Designing a minibinder for a PPOX class enzyme

The surface this binder covers combines basic side chains, a cluster of serines and patches of aromatic residues, spread over strands, loops and helices. It belongs to a PPOX class probable F420-dependent enzyme from Actinomycetes.

Target sequence: MSASGAAAEPEPITPAEPVAERPYMPGYGIQGPDEGSGLLPWSWAVERLQAARNFWVCTVRPDGRPHAMPVWGAWSGEALLFSSSVPSRKMVNLRLNPQVVVTTEEAENPVVIEGRAHVLTEQRDLQRFIDLVNSKYATRYRVDFLDPEVNATVAVRPQSVFGLRQGDFTGSPTRWSFAT

Starting binder, 71 residues: MTEEEKEDELIYDAVFKIAKQIMKERPDEDDGSDIFFIQIDRTGNDVRAQFNKMDGSKLVTDLDVEDLKKQ

Predicted structure:
Amino acid sequence: MSASGAAAEPEPITPAEPVAERPYMPGYGIQGPDEGSGLLPWSWAVERLQAARNFWVCTVRPDGRPHAMPVWGAWSGEALLFSSSVPSRKMVNLRLNPQVVVTTEEAENPVVIEGRAHVLTEQRDLQRFIDLVNSKYATRYRVDFLDPEVNATVAVRPQSVFGLRQGDFTGSPTRWSFAT
Amino acid sequence: MTEEEKEDELIYDAVFKIAKQIMKERPDEDDGSDIFFIQIDRTGNDVRAQFNKMDGSKLVTDLDVEDLKKQ
């Protein structure tokens, strides 16, 4: 039963593939998981997260009222990353309640992330994010733009994601659930 | 480092200082003071930086590369 060997550094843990299923939508005529387009693969959502130019970030004010503002965002392979000034309403909200919704800007082929926000401060994480932004948006920002004293860098790690194809409303709805 | 690369570093340093001032502003309900994106256009020594804010306004500042070199 013992499996101890000489330890190499463990490989980084990658997020497990989410479990896909039909969302619970009674009365909408949603087809079974093998009908219509079937369950959309997680890669379908990732392609849209990579391609979408703007995202709506939805946060909760201390008094419970919702707040939504657009951001630039980049998919890291495991999280939706964005930055916002430290005193912004969205950052004040997120510091008090890290539950967040981030959605692609278009509603017709939506990807809606329900997740938890984490502020990144490690230089390697900031550099990785700025490289993603520069590549995606064809910009030349330097990593010192992400100085944590004034500019918060946020990773939204998905917990549950919803998507559908506009052309197949009844045969495409998919919810991806991530292990916690 | 080429002269162009040194000049780019001076430009980015100046633009980031302005961006940092903007990002320190107190929040409003619509995050209007937050920067959405920055556009920098250069013609010779003339540099125009546009700080596009979330409320749709922009701060426009003009920089001169030779002035930046004199700091």

Every structure and binding outcome here is computed, and none is measured. Each trial makes replacements in the template, meaning the best binder so far, and is compared with it. Residues belong to the binder unless identified as the target's.

What does p.Asp31Asn do in the binder's loop? It is predicted to be deleterious. Asp31 forms a salt bridge with target Lys90 and hydrogen bonds to the backbone of target Arg89 and Lys90. Asparagine is similar in size but neutral, and the variant cannot be placed reliably, suggesting that the charge helps anchor the loop.

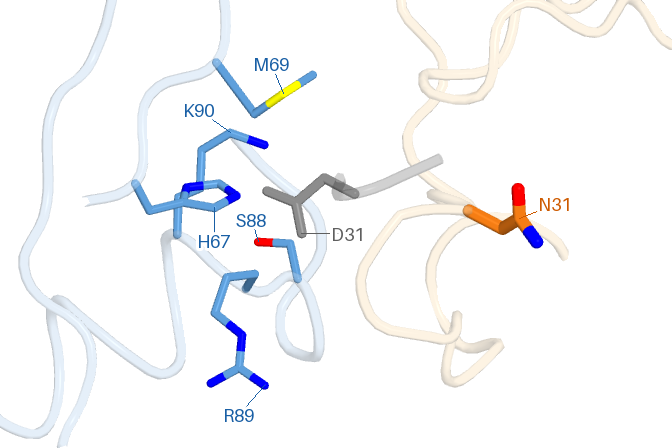
p.Asp31Asn overlaid on the template's pose, with the old side chain gray, the new one orange, and target residues including Arg89 and Lys90 blue. Dashes in these pictures mark polar contacts in a single prediction; the text goes by what most predictions agree on, which may be fewer bonds.

How does p.Asp8Trp + p.Asp34Leu + p.Met54Trp fare? It underperforms heavily in silico. In the template, helix residue Asp8 pairs with target Arg140, while in the loops Asp34 engages target Ser84, Ser85 and Lys90, and Met54 rests on target Pro70. No dependable complex emerges, and either lost charge or added bulk could be responsible.

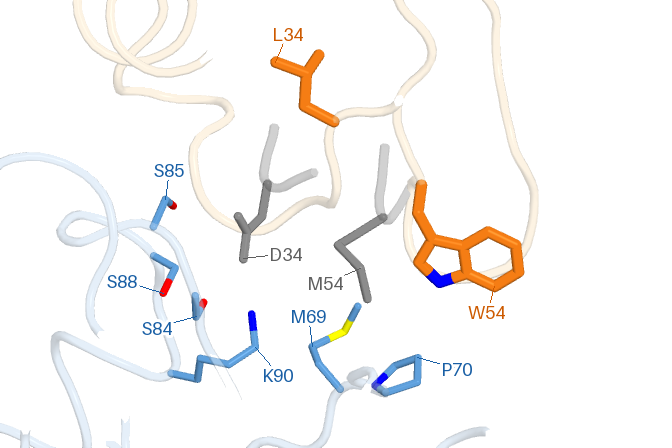
p.Asp34Leu + p.Met54Trp overlaid on the template's pose, near target Pro70, Ser84 and Lys90.

What comes of p.Gly32Ala + p.Asp34Glu + p.Gln39Asp? It is predicted to bind better and becomes the template. Glu34 keeps the aspartate's partners with a longer side chain, while positions 32 and 39 make no lasting target contact before or after. Lys20 switches from target Asp147 to Asp144, and Ile38 leaves target Tyr141. These contacts do not reveal which replacement helps.

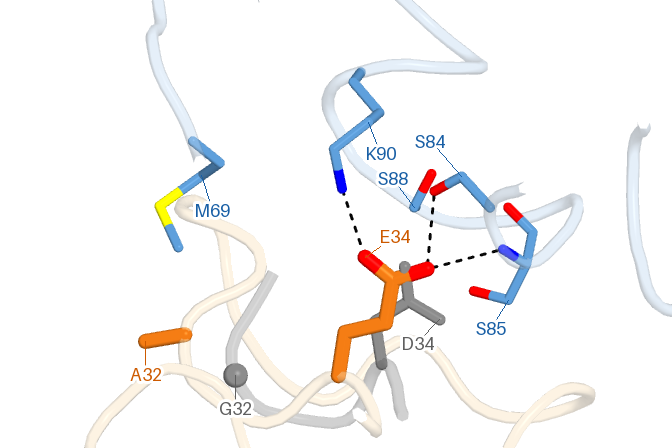
p.Gly32Ala + p.Asp34Glu near target Met69, Ser84, Ser85 and Lys90.

What happens with p.Pro27Val? Predicted binding is much worse. Pro27 has no steady hold on the target in this template, so contacts do not explain why the variant's placement becomes uncertain. Proline restricts the backbone and may help shape this loop.

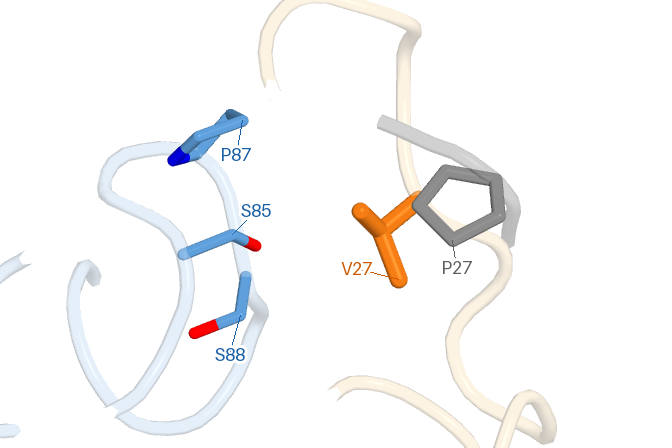
p.Pro27Val beside target Ser85, Pro87 and Ser88.

How does the helix take p.Met23Arg? The variant underperforms in silico. Met23 nestles among target Ser85, Phe145, Val150 and Asn151. Arginine adds hydrogen bonds to target Asn151 and the Phe145 backbone but loses the other two partners. This niche seems to suit a flexible, nonpolar side chain better than a charged one.

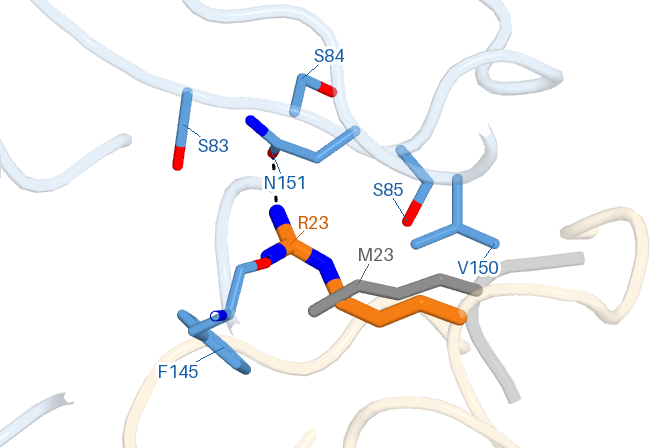
p.Met23Arg among target Ser85, Phe145, Val150 and Asn151.

What is the effect of p.Arg26Pro + p.Thr61Val? The pair is predicted to be beneficial and is carried forward. Arg26 only grazes target Pro87, whereas Pro26 packs against it and may stiffen the loop. Strand position 61 has no steady target contact in either form, but Ile38 regains its backbone hydrogen bond to target Tyr141 and meets target Phe145. Either replacement could contribute.

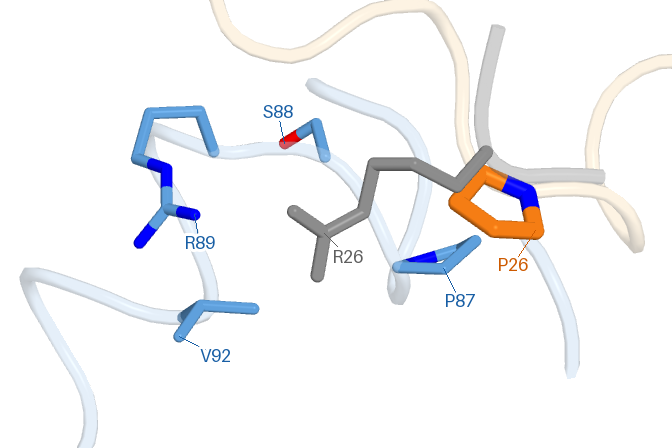
p.Arg26Pro beside target Pro87, Ser88 and Arg89.

And p.Phe16Leu, in the helix? It outperforms the template by a wide margin in silico and takes its place. Phenylalanine lies against target Tyr141 and Phe145, and leucine against target Asp144 and Phe145. New hydrogen bonds join Tyr12 to target Asp144 and Glu34 to target Ser85. The smaller hydrophobic side chain may let the helix settle more comfortably.

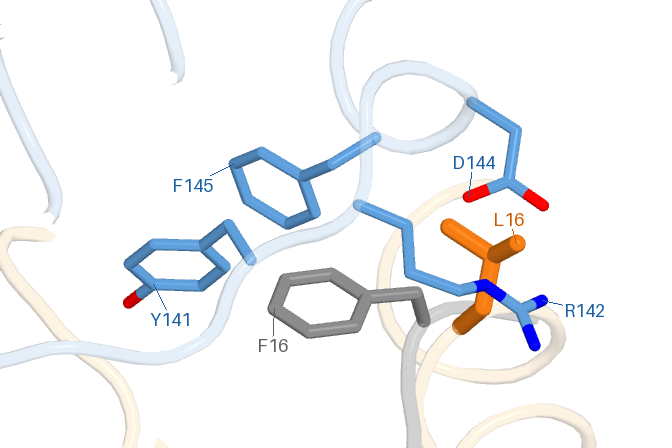
p.Phe16Leu near target Tyr141, Asp144 and Phe145.

Where does p.Glu34Gln lead? It is predicted to be strongly deleterious. Glutamine still hydrogen bonds to target Ser84 and Ser85, but loses the salt bridge to target Lys90 and the bond to the target's Ser85 backbone. Because the two side chains are nearly the same shape, charge is the likely difference.

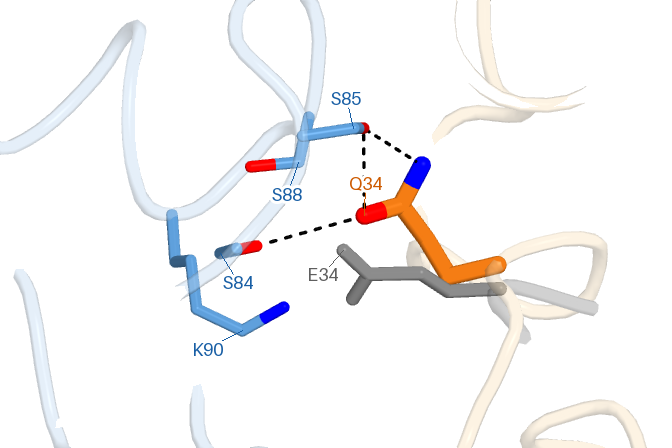
p.Glu34Gln with target Ser84, Ser85 and Lys90.

What does p.Leu16His bring? The variant is predicted to bind far worse. Histidine keeps both packing partners and adds a hydrogen bond to the backbone of target Asp144, while Tyr12 loses its bond to that residue. Shielding a polar ring from water may cost more than the new bond repays.

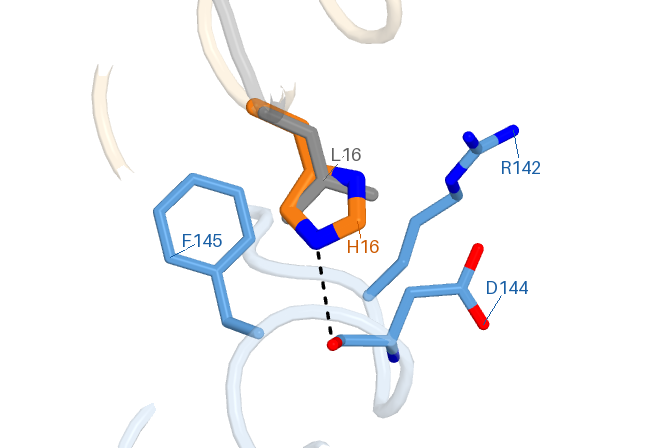
p.Leu16His near target Arg142, Asp144 and Phe145.

How does p.Tyr12Phe + p.Leu16Val + p.Phe37Tyr compare? It underperforms sharply in silico. Without its hydroxyl, residue 12 loses hydrogen bonds to target Asp144 and the Arg142 backbone. The shorter Val16 no longer reaches target Phe145, while strand residue 37 stays against target Trp72. The helix losses are plausible causes, though neither is tested alone.

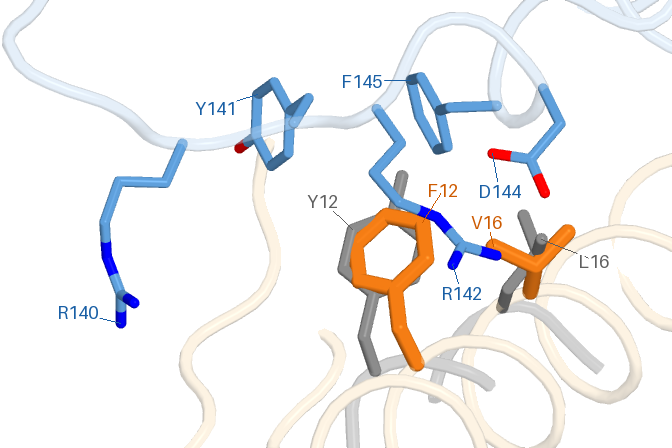
p.Tyr12Phe + p.Leu16Val facing target Arg142, Asp144 and Phe145.

What about p.Pro26Thr + p.Pro27Val + p.Phe36Ala? Predicted binding is much poorer. Residue 26 trades target Pro87 for Ser85 and Ser88, and residue 27 loses the contact that its proline now makes with target Ser88. On the strand, alanine gives up the phenylalanine's packing against target Val71 and Trp72. A looser loop and a missing ring may both matter.

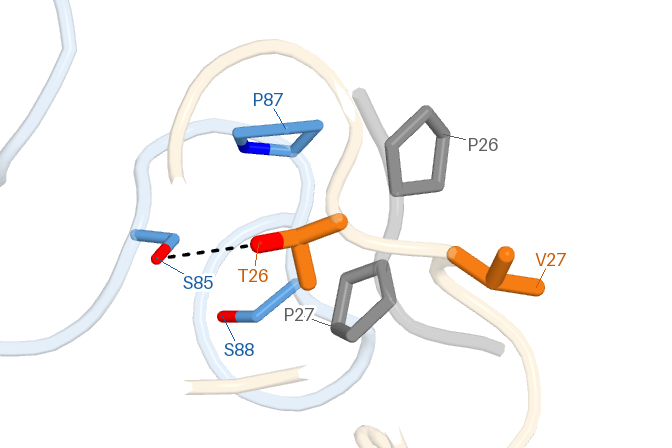
p.Pro26Thr + p.Pro27Val beside target Ser85, Pro87 and Ser88.

How does the loop respond to p.Glu25Tyr + p.Asp30Val + p.Asp31Tyr? The set is predicted to be highly deleterious, and the binder's position becomes uncertain. Glu25 only brushes target Pro87, but Asp30 pairs with target Arg61 and Asp31 with target Lys90. Removing these acids probably spoils the match to a basic surface.

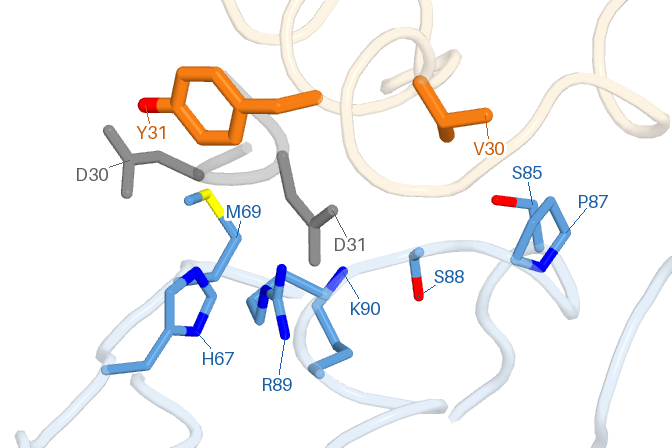
p.Asp30Val + p.Asp31Tyr overlaid on the template's pose, near target His67, Arg89 and Lys90.

What follows from p.Pro26Met + p.Pro27Tyr + p.Glu29Trp? It greatly underperforms in silico, with no trustworthy binding arrangement. The template's prolines rest on target Pro87 and Ser88, and Glu29 forms a salt bridge with target Arg65. Rigidity, charge and size all change together, so their effects cannot be separated.

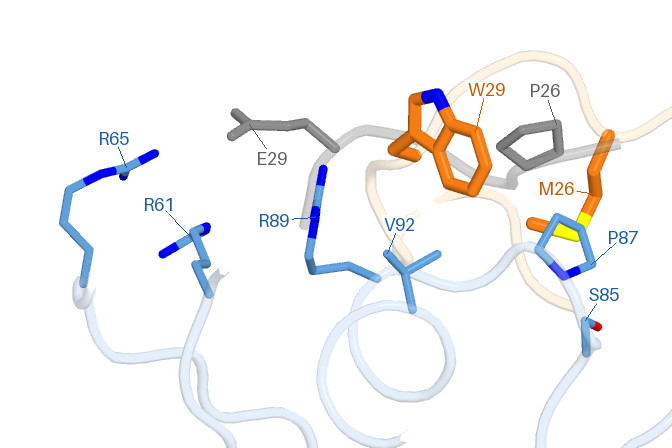
p.Pro26Met + p.Glu29Trp near target Arg65, Pro87 and Arg89.

What does p.Pro27Ala + p.Glu29Ala + p.Phe36Trp do? It is predicted to bind far worse. Ala27 still touches target Ser88 and adds a backbone hydrogen bond to target Pro87. Ala29 also makes backbone bonds but gives up the salt bridge to target Arg65. Trp36 keeps target Trp72 and exchanges Val71 for Asn54 and Pro70. Meanwhile the binder's Pro26, Asp30 and Glu34 each lose a contact, suggesting a disturbed loop.

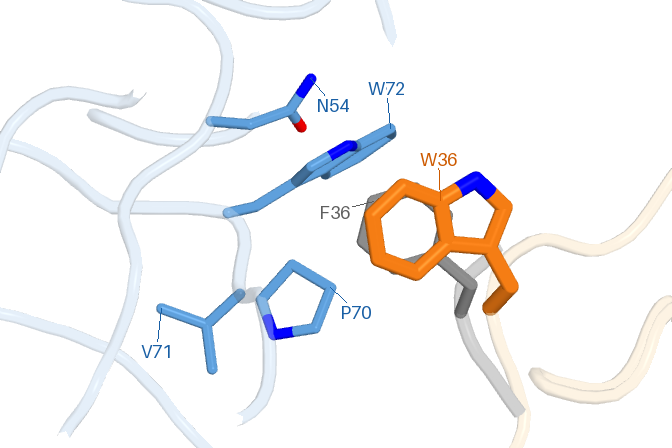
p.Phe36Trp with target Asn54, Pro70, Val71 and Trp72.

How does p.Glu9Tyr perform in the helix? It is predicted to be deleterious. Glu9 only skims target Arg142, whereas tyrosine packs against it. The added contact does not explain the decline, but the acid may offer a longer-range attraction that tyrosine lacks.

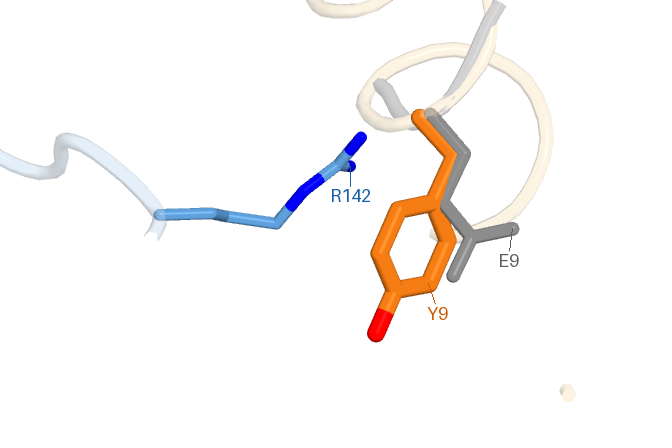
p.Glu9Tyr beside target Arg142.

What is the result of p.Ala32Leu + p.Phe36Ile? The pair underperforms in silico. Leu32 turns a glancing touch on target Met69 into packing, but Ile36 loses hold of target Val71 and Trp72. A branched side chain may be a poor substitute for the flat ring, although Leu32 could also be at fault.

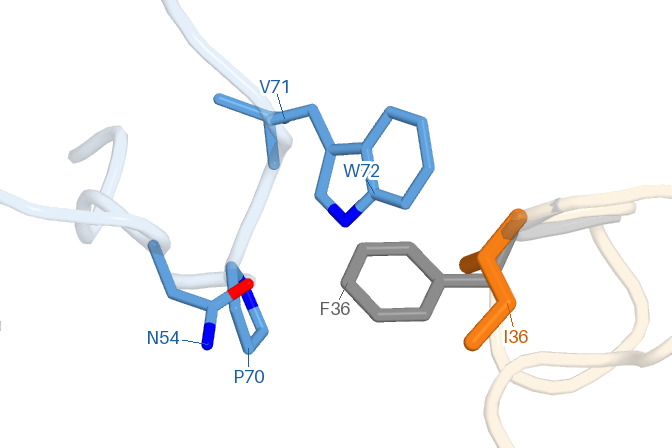
p.Phe36Ile near target Val71 and Trp72.

How does p.Tyr12Thr + p.Pro26Trp + p.Ile38His turn out? Predicted binding is far worse, and the complex cannot be modelled with confidence. In the template, Tyr12 bonds to target Arg142 and Asp144, Pro26 meets target Pro87, and Ile38 lies against target Phe145. Changing these separate footholds together leaves the cause unresolved.

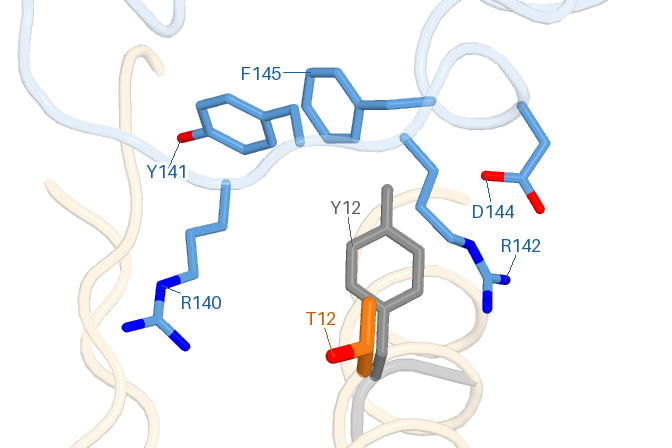
p.Tyr12Thr overlaid on the template's pose, near target Arg142 and Asp144.

What happens when p.Leu16Phe + p.Glu34Asp + p.Asp39Gln restores those starting residues? The combination is predicted to be strongly deleterious. Asp34 keeps the glutamate's polar contacts, and position 39 still has no steady partner. Phe16 leans on target Tyr141, Arg142 and Phe145, while Tyr12 loses its hydrogen bonds to target Arg142 and Asp144. This fits the earlier preference for leucine, though the other replacements may contribute.

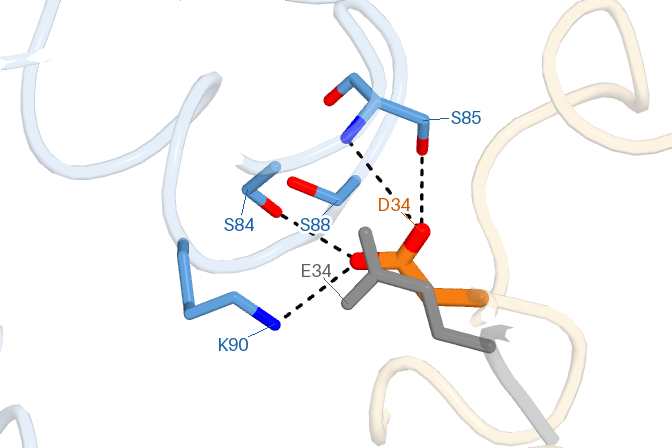
p.Glu34Asp with target Ser84, Ser85 and Lys90.

The best design overall carries p.Phe16Leu + p.Arg26Pro + p.Gly32Ala + p.Asp34Glu + p.Gln39Asp + p.Thr61Val. It is predicted to bind far better than the starting binder, with a confidently modelled interface.

Final sequence: MTEEEKEDELIYDAVLKIAKQIMKEPPDEDDASEIFFIDIDRTGNDVRAQFNKMDGSKLVVDLDVEDLKKQ

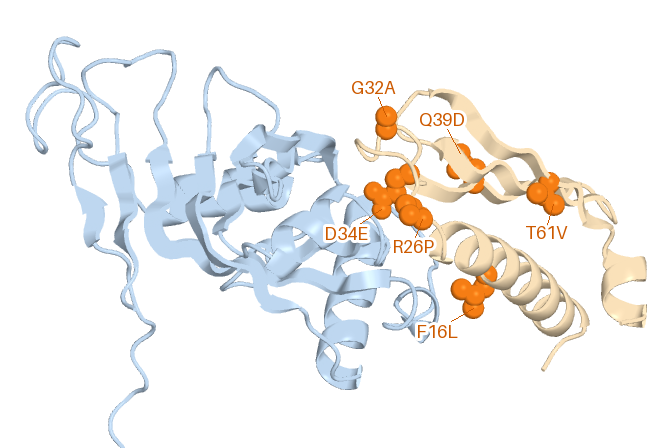
The final complex, with the target pale blue, the binder pale orange and side chains that differ from the start as orange spheres.

The predictions favor an acidic loop facing the target's basic residues. The clearest cases are Asp31 and Glu34, which both pair with target Lys90 and outperform their neutral amides in silico. Glu29 and Asp30 meet target Arg65 and Arg61, though they are only tested in combinations. Proline is favored at 27 and, less certainly, at 26.

Along the helix, the predictions favor medium-sized nonpolar side chains, Leu16 and Met23, around target Phe145, and glutamate over tyrosine at 9. Combined replacements also point to keeping the hydroxyl of Tyr12, the hydrophobic Ile38 and the ring of Phe36 against target Val71 and Trp72. The models disfavor neutralizing the loop's acids, crowding it with large aromatics, or putting histidine at 16 or arginine at 23, even when a replacement adds a hydrogen bond.